The target was large ribosomal subunit protein uL5 from unclassified Candidatus Micrarchaeota.

Target sequence: MREILIDKVTVNIGVGTGGEALENAEKLLSELTGVKPVRTLAKKRNPVFKLRPGMEIGVKATLRKGKAEEFLKKAFASKKNTIPASAFDNMGNFSIGVKEYIDFPGAKYNPKIGMFGFDVCVTLRRRGYRVSRRKIAKSKIGKKHRITKEEAMEFVKNKFGVTIEGG

Starting nanobody, numbered sequentially: ELQLVESGGGLVQAGGSLTVSCAASGSMTAIGLEGWSRQAPGKERELVAEIDNIGGTSYADTVKGRFTISRDNAKNTLYLQMNSLKPEDTAMYYCAASKVNDNTGYTTNYWGQGTQVTVSG

Modelled complex:
Amino acid sequence: MREILIDKVTVNIGVGTGGEALENAEKLLSELTGVKPVRTLAKKRNPVFKLRPGMEIGVKATLRKGKAEEFLKKAFASKKNTIPASAFDNMGNFSIGVKEYIDFPGAKYNPKIGMFGFDVCVTLRRRGYRVSRRKIAKSKIGKKHRITKEEAMEFVKNKFGVTIEGG
Amino acid sequence: ELQLVESGGGLVQAGGSLTVSCAASGSMTAIGLEGWSRQAPGKERELVAEIDNIGGTSYADTVKGRFTISRDNAKNTLYLQMNSLKPEDTAMYYCAASKVNDNTGYTTNYWGQGTQVTVSG
């Protein structure tokens, strides 16, 4: 069976509105990741909240390779190296919520930015599959290359020494 | 698997105050928007207050100046402080949250079961 690898780590801050709040979120994310963030635009109207297509609803930064692994280790540390099984989906991807950014190793409180949290979203892949190759042959790489929830949990335990609760 | 549970509803006299709470549990991920909606008998559900991840707030005109939304991140709890209550505020109050997908610009909405607020004249 082909080896499981980290495809990317996406750090996401949901904001819901633009303006100064969005600028502060961008500033924080740039400092935490060392990467220039991009803004997430709403695709559809949300019937619950006052959201319209094209509104800026968040910021994200994508990390790959060594930067992704380094950031993910800090994210696990912020959760005392323990995450719930419910954090994993049926595609083998998972996320870690950091409720307050001061809980992240090395982060310092900045009163001009305020206090908020972010998600660390991890996409896994099997060795030999690349994002551009997936775009070309998506229909041919279906179920037999999919990573199960159980495989993803075992990968995380073995690679990072993380305890997984529940399940 | 975000779960939202409201509490603090009840009966209050007109002019009075009440605070309702919403405790969140499960796998907490970055939530773009949280808020309170209400539904009076025979009426459509109405968004009354919302707060984003960074603390920006918005209110319906009918409650502006009387209601205050806030969040306690340490307790993972959302609050709605309701002052100067009127009989028209009588409704089932629902907590809601909207998670922003990291890759798509789509959102997923979550609801609580509601807590009844009744304002007697």

All structures and effects described here were computed by comparing predicted complexes, and none was measured.

## D102A

The D102A variant, in CDR3, was predicted to bind far more tightly than the starting design and became the running best. Asp102 had lain against target Thr10, Asn12 and Cys121, with a backbone hydrogen bond to Lys60. Alanine sat against target Asn12 and Gly58, its backbone bonding to Thr40 instead. Contacts also shifted in CDR1 and CDR2, suggesting that a small, uncharged residue let the binder settle differently.

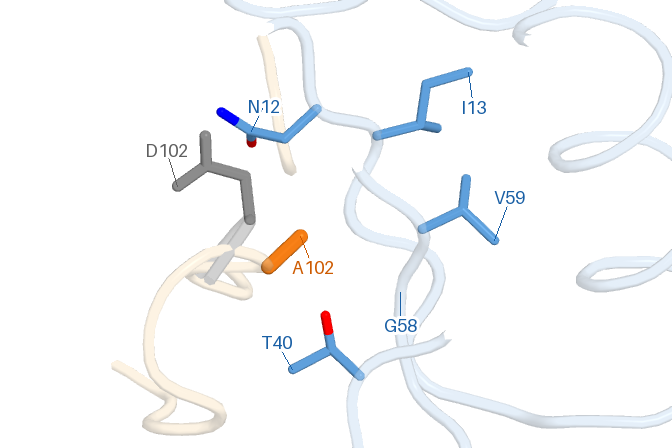
D102A with the old binder laid onto the new pose, showing the old side chain in gray, the new in orange, and target Asn12, Thr40 and Gly58 in blue. Dashes in these pictures mark polar contacts in a single prediction; some don't hold up in repeat predictions, and the text doesn't count them.

## V100I

Here is what V100I did in the model: it left affinity about the same. This CDR3 position kept its contacts with target Gly14 and Ile57, and the longer isoleucine also reached Val15. That brought no clear benefit, so Val100 stayed.

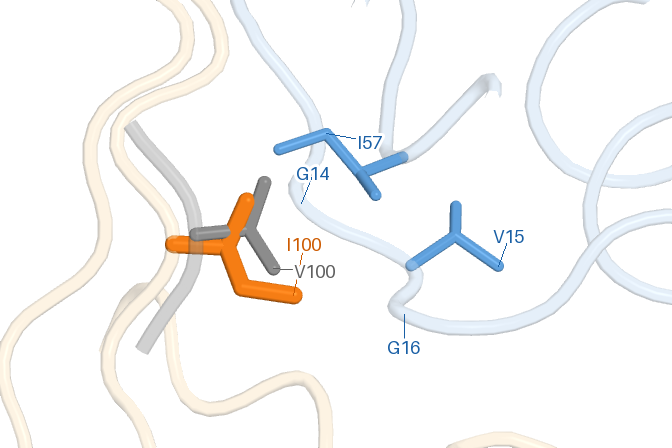
V100I beside target Gly14, Val15 and Ile57.

## N53V

Binding was computed for N53V, which helped and was carried forward. Both asparagine and valine rested against target Phe116 from CDR2. With the partner unchanged, the likely explanation was that a compact hydrocarbon suited the aromatic ring better than a polar amide did.

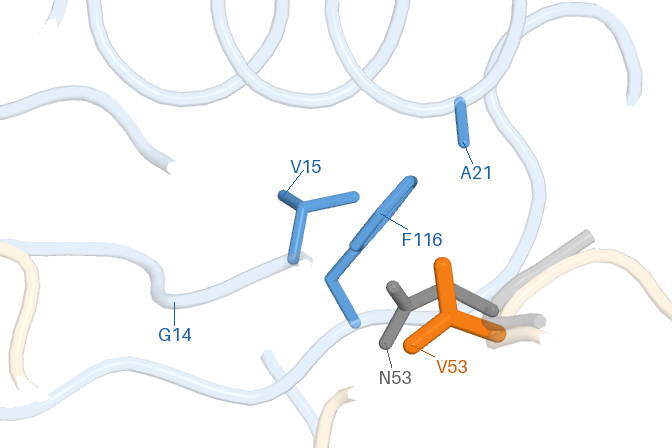
N53V near target Val15 and Phe116.

## A102T

When A102T was applied, predicted binding weakened. Threonine kept the contacts with target Asn12, Thr40 and Gly58, and a few others appeared elsewhere. The contacts gave no clear cause, though a branched side chain may have fitted poorly so close to the target's strands.

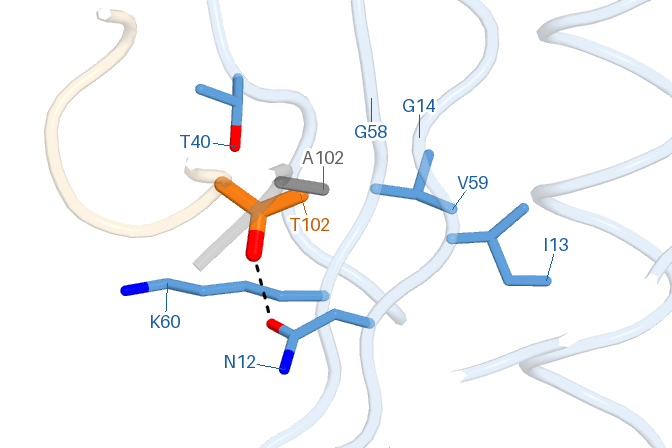
A102T among target Asn12, Thr40 and Gly58.

## A102H

The A102H variant was expected to bind far less tightly than the running best. Histidine additionally touched target Ile13 and Lys60, but binder Thr29 and Asn76 lost their respective hydrogen bonds to target Asp119 and Lys99. Accommodating the ring probably disturbed the wider fit, and Ala102 remained.

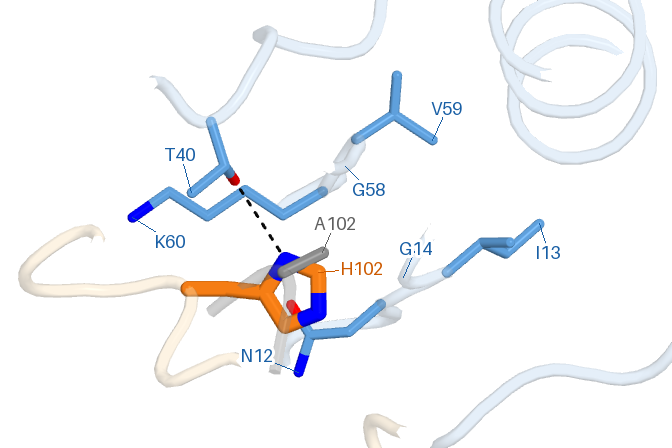
A102H with target Asn12, Ile13, Thr40 and Lys60.

## V53Y

The modelled effect of V53Y was to lower affinity. Tyrosine retained valine's contact with target Phe116, reached Gly14 and Val15, and hydrogen-bonded to the backbone of Gly117. Fitting a large ring and its hydroxyl here may have cost more than those contacts returned.

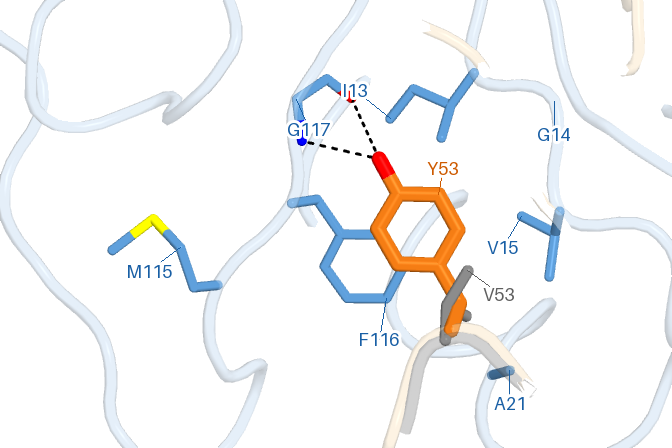
V53Y beside target Gly14, Val15, Phe116 and Gly117.

## T29R

Binding was modelled for T29R, which neither helped nor hurt appreciably. In CDR1, Thr29 had touched target Gly97, Val98 and Lys99 and hydrogen-bonded to Asp119. Arginine instead met target Met115 and formed a salt bridge with Glu100, while binder Asn76 lost its bond to target Lys99. The trade appeared even, and Thr29 stayed.

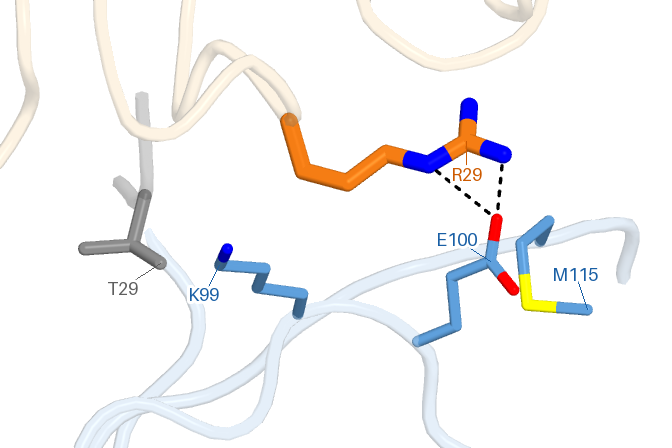
T29R near target Lys99, Glu100 and Met115, with the old binder laid onto the new pose.

## M28W

With M28W in place, predicted binding persisted about unchanged. Methionine and tryptophan each leaned on target Lys99 from CDR1. The larger side chain found no additional partner and was not kept.

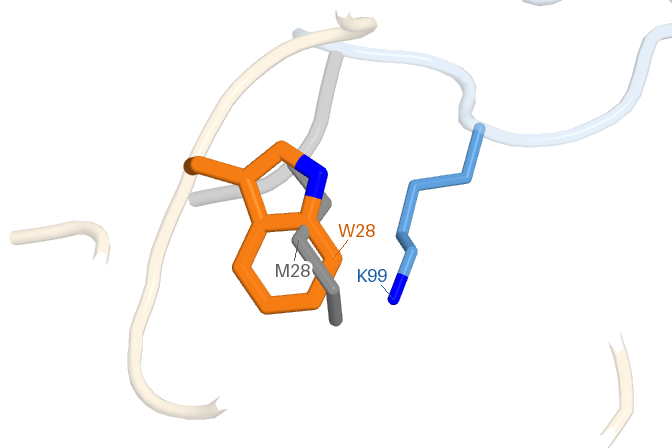
M28W next to target Lys99.

## G32W

The G32W variant was predicted to bind far less well than the running best. Gly32, in CDR1, had only grazed target Gly14 and Val15. The variant could not be placed reliably on the target, so its contacts were unknown. Plausibly, there was no room for an indole ring where glycine had been.

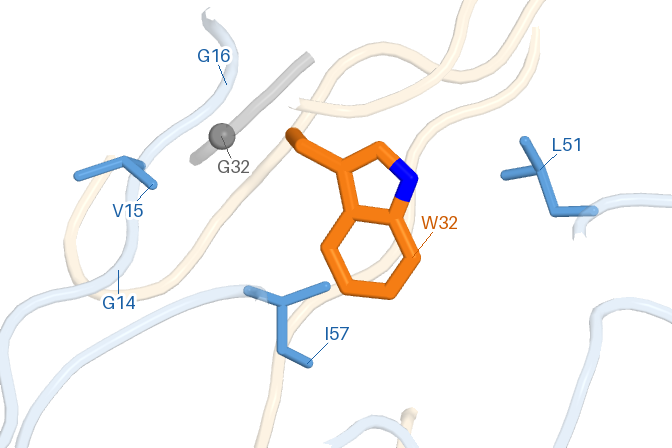
G32W with target Gly14, Val15 and Gly16.

## A30M

Here is what A30M did: it raised predicted affinity, and it joined the running best. Ala30, in CDR1, had scarcely reached target Gly14 and Asp119, whereas methionine lay against Phe118 and Asp119. Binder Asn103 also gained contact with target Asn12. The flexible, nonpolar chain probably filled unused space, outweighing the lost hydrogen bond between binder Thr29 and target Asp119.

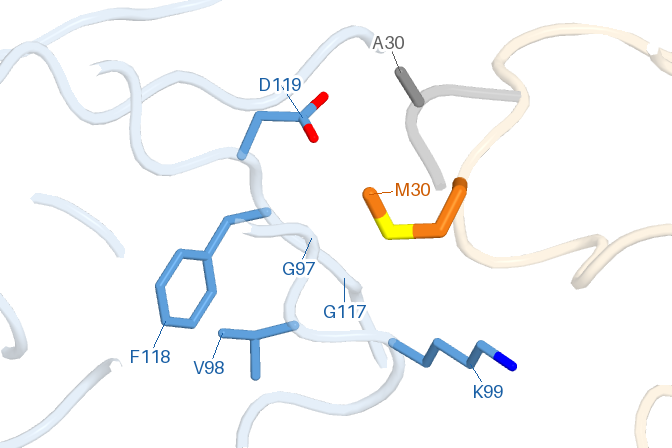
A30M beside target Phe118 and Asp119.

## A97G

Binding was computed for A97G, which hurt it. This CDR3 position only brushed target Phe49 before and after, so the contacts did not explain the loss. Glycine may have made the base of the loop too flexible.

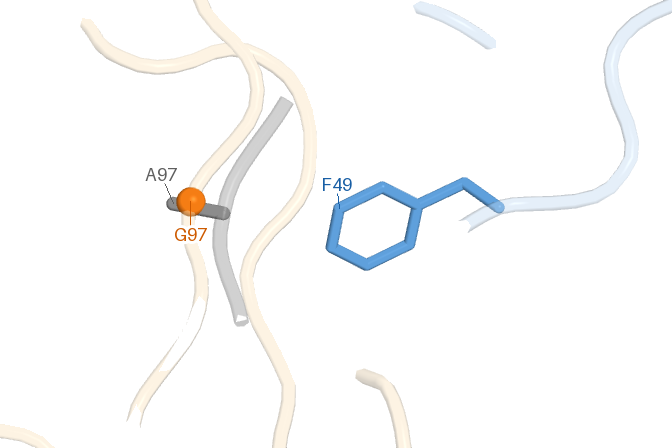
A97G near target Phe49.

## S98L

When S98L was applied, modelled binding held about steady. Leucine kept this CDR3 position against target Phe49 but gave up serine's hydrogen bond to Asn46. Binder Leu47 and Glu50 also lost touch with target Phe49, as did binder Leu33 with target Leu51. Leucine's hydrophobic surface may have offset those losses, but Ser98 was retained.

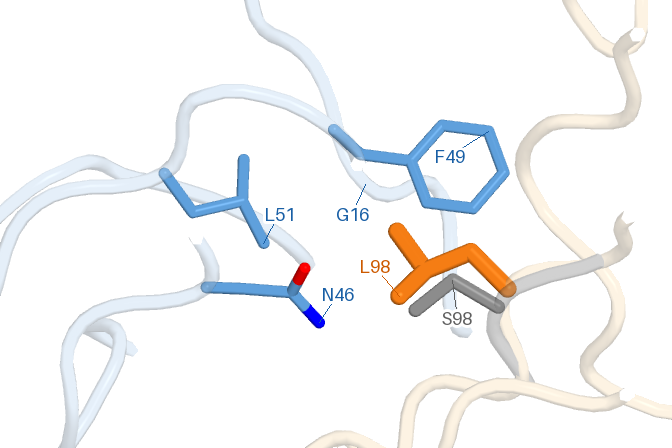
S98L among target Asn46, Phe49 and Leu51.

## I31Y

The I31Y variant was expected to bind about as well as the running best. Ile31, in CDR1, had made only glancing contact with target Gly14, and tyrosine found no lasting partner. Binder Met30 reached target Gly97 and binder Lys99 formed a salt bridge with target Asp119, but without net benefit, so Ile31 stayed.

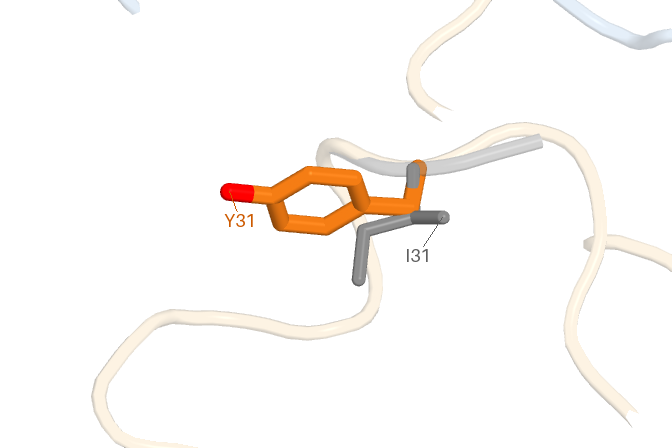
I31Y, with no target residue close enough to be drawn.

## N109I

The predicted effect of N109I was a drop in affinity. Asn109, in CDR3, had hydrogen-bonded to target Asn46 and touched Val48. Isoleucine touched both, plus target Phe49, but could not make that bond, and binder Ser98 and Thr107 lost their bonds to Asn46 too. The three polar side chains seemed to work as a network that nonpolar contact could not replace.

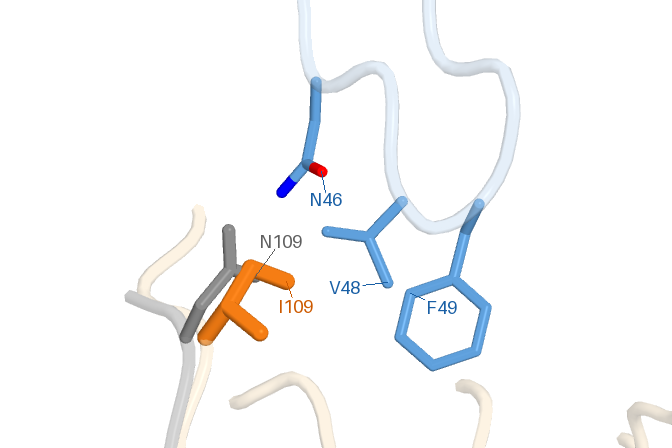
N109I beside target Asn46, Val48 and Phe49.

## V100T

Binding was modelled for V100T, which weakened it. Like valine, threonine contacted target Gly14, Gly16 and Ile57. The two have similar shapes, so the likely cost was placing a hydroxyl against a nonpolar patch, consistent with isoleucine having been tolerated here.

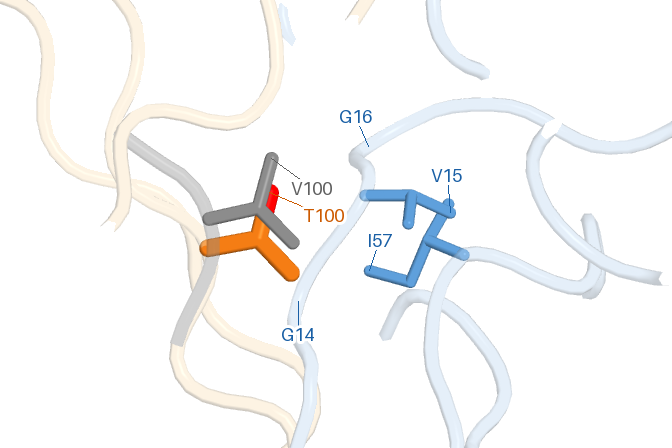
V100T with target Gly14, Gly16 and Ile57.

## S27E

When S27E was introduced, predicted binding hardly moved. Neither residue at this CDR1 position held a consistent contact with the target, so the added charge apparently had nothing to pair with. Ser27 remained.

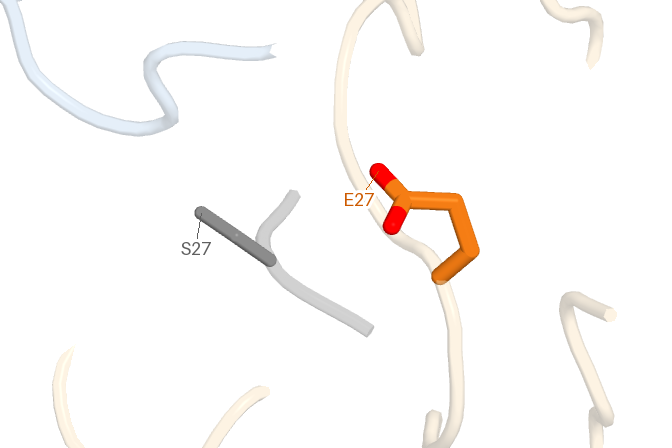
S27E with the old binder laid onto the new pose and no target residue near enough to be drawn.

## N103Y

The N103Y variant was predicted to bind about as tightly as the running best. Tyrosine preserved this CDR3 position's contacts with target Thr10 and Asn12 and added Cys121, but the backbone hydrogen bond to Lys60 disappeared. Gain and loss may have cancelled, and Asn103 stayed.

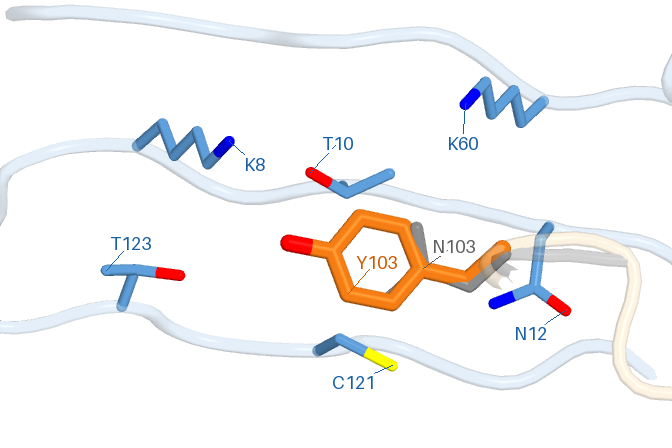
N103Y among target Thr10, Asn12, Lys60 and Cys121.

## L33I

Here is what L33I did: it lowered computed affinity. From CDR1, leucine had spanned target Gly16, Phe49 and Leu51. Isoleucine kept Phe49 but exchanged the other two for target Thr17. As the two side chains are isomers, the position of the branch probably mattered more than hydrophobicity.

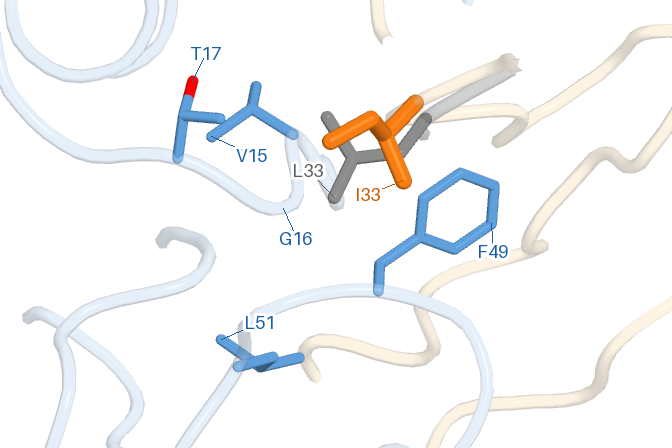
L33I beside target Gly16, Thr17, Phe49 and Leu51.

## What the predictions favored

The best design overall combined D102A, N53V and A30M. It was predicted to bind far better than the starting nanobody, with a confidently modelled interface.

Final sequence: ELQLVESGGGLVQAGGSLTVSCAASGSMTMIGLEGWSRQAPGKERELVAEIDVIGGTSYADTVKGRFTISRDNAKNTLYLQMNSLKPEDTAMYYCAASKVNANTGYTTNYWGQGTQVTVSG

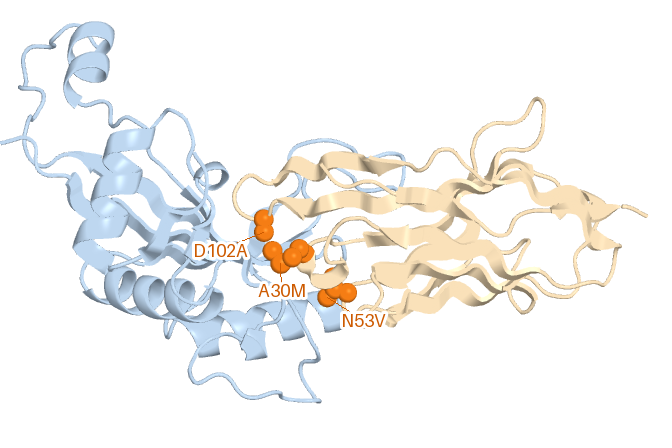
The whole final complex, with the target in pale blue, the binder in pale orange, and the side chains changed by A30M, N53V and D102A as orange spheres.

The predictions favored nonpolar side chains sized to each site. Binder position 102 did best with alanine against target Asn12 and Gly58, position 53 with compact valine against target Phe116, and position 30 with the longer methionine reaching target Phe118 and Asp119. Position 100 accepted valine or isoleucine beside target Ile57, while position 33 preferred leucine against target Phe49 and Leu51. Around target Asn46, the favored design used hydrogen bonds from binder Ser98, Thr107 and Asn109, although the serine could be exchanged for leucine at little predicted cost.

The models argued against bulk at binder positions 32, 53 and 102, a polar group at 100, glycine at 97, and isoleucine at 33 or 109. Larger or charged residues at 27, 28, 29, 31 and 103 offered no clear predicted gain, even where they added a contact or a salt bridge.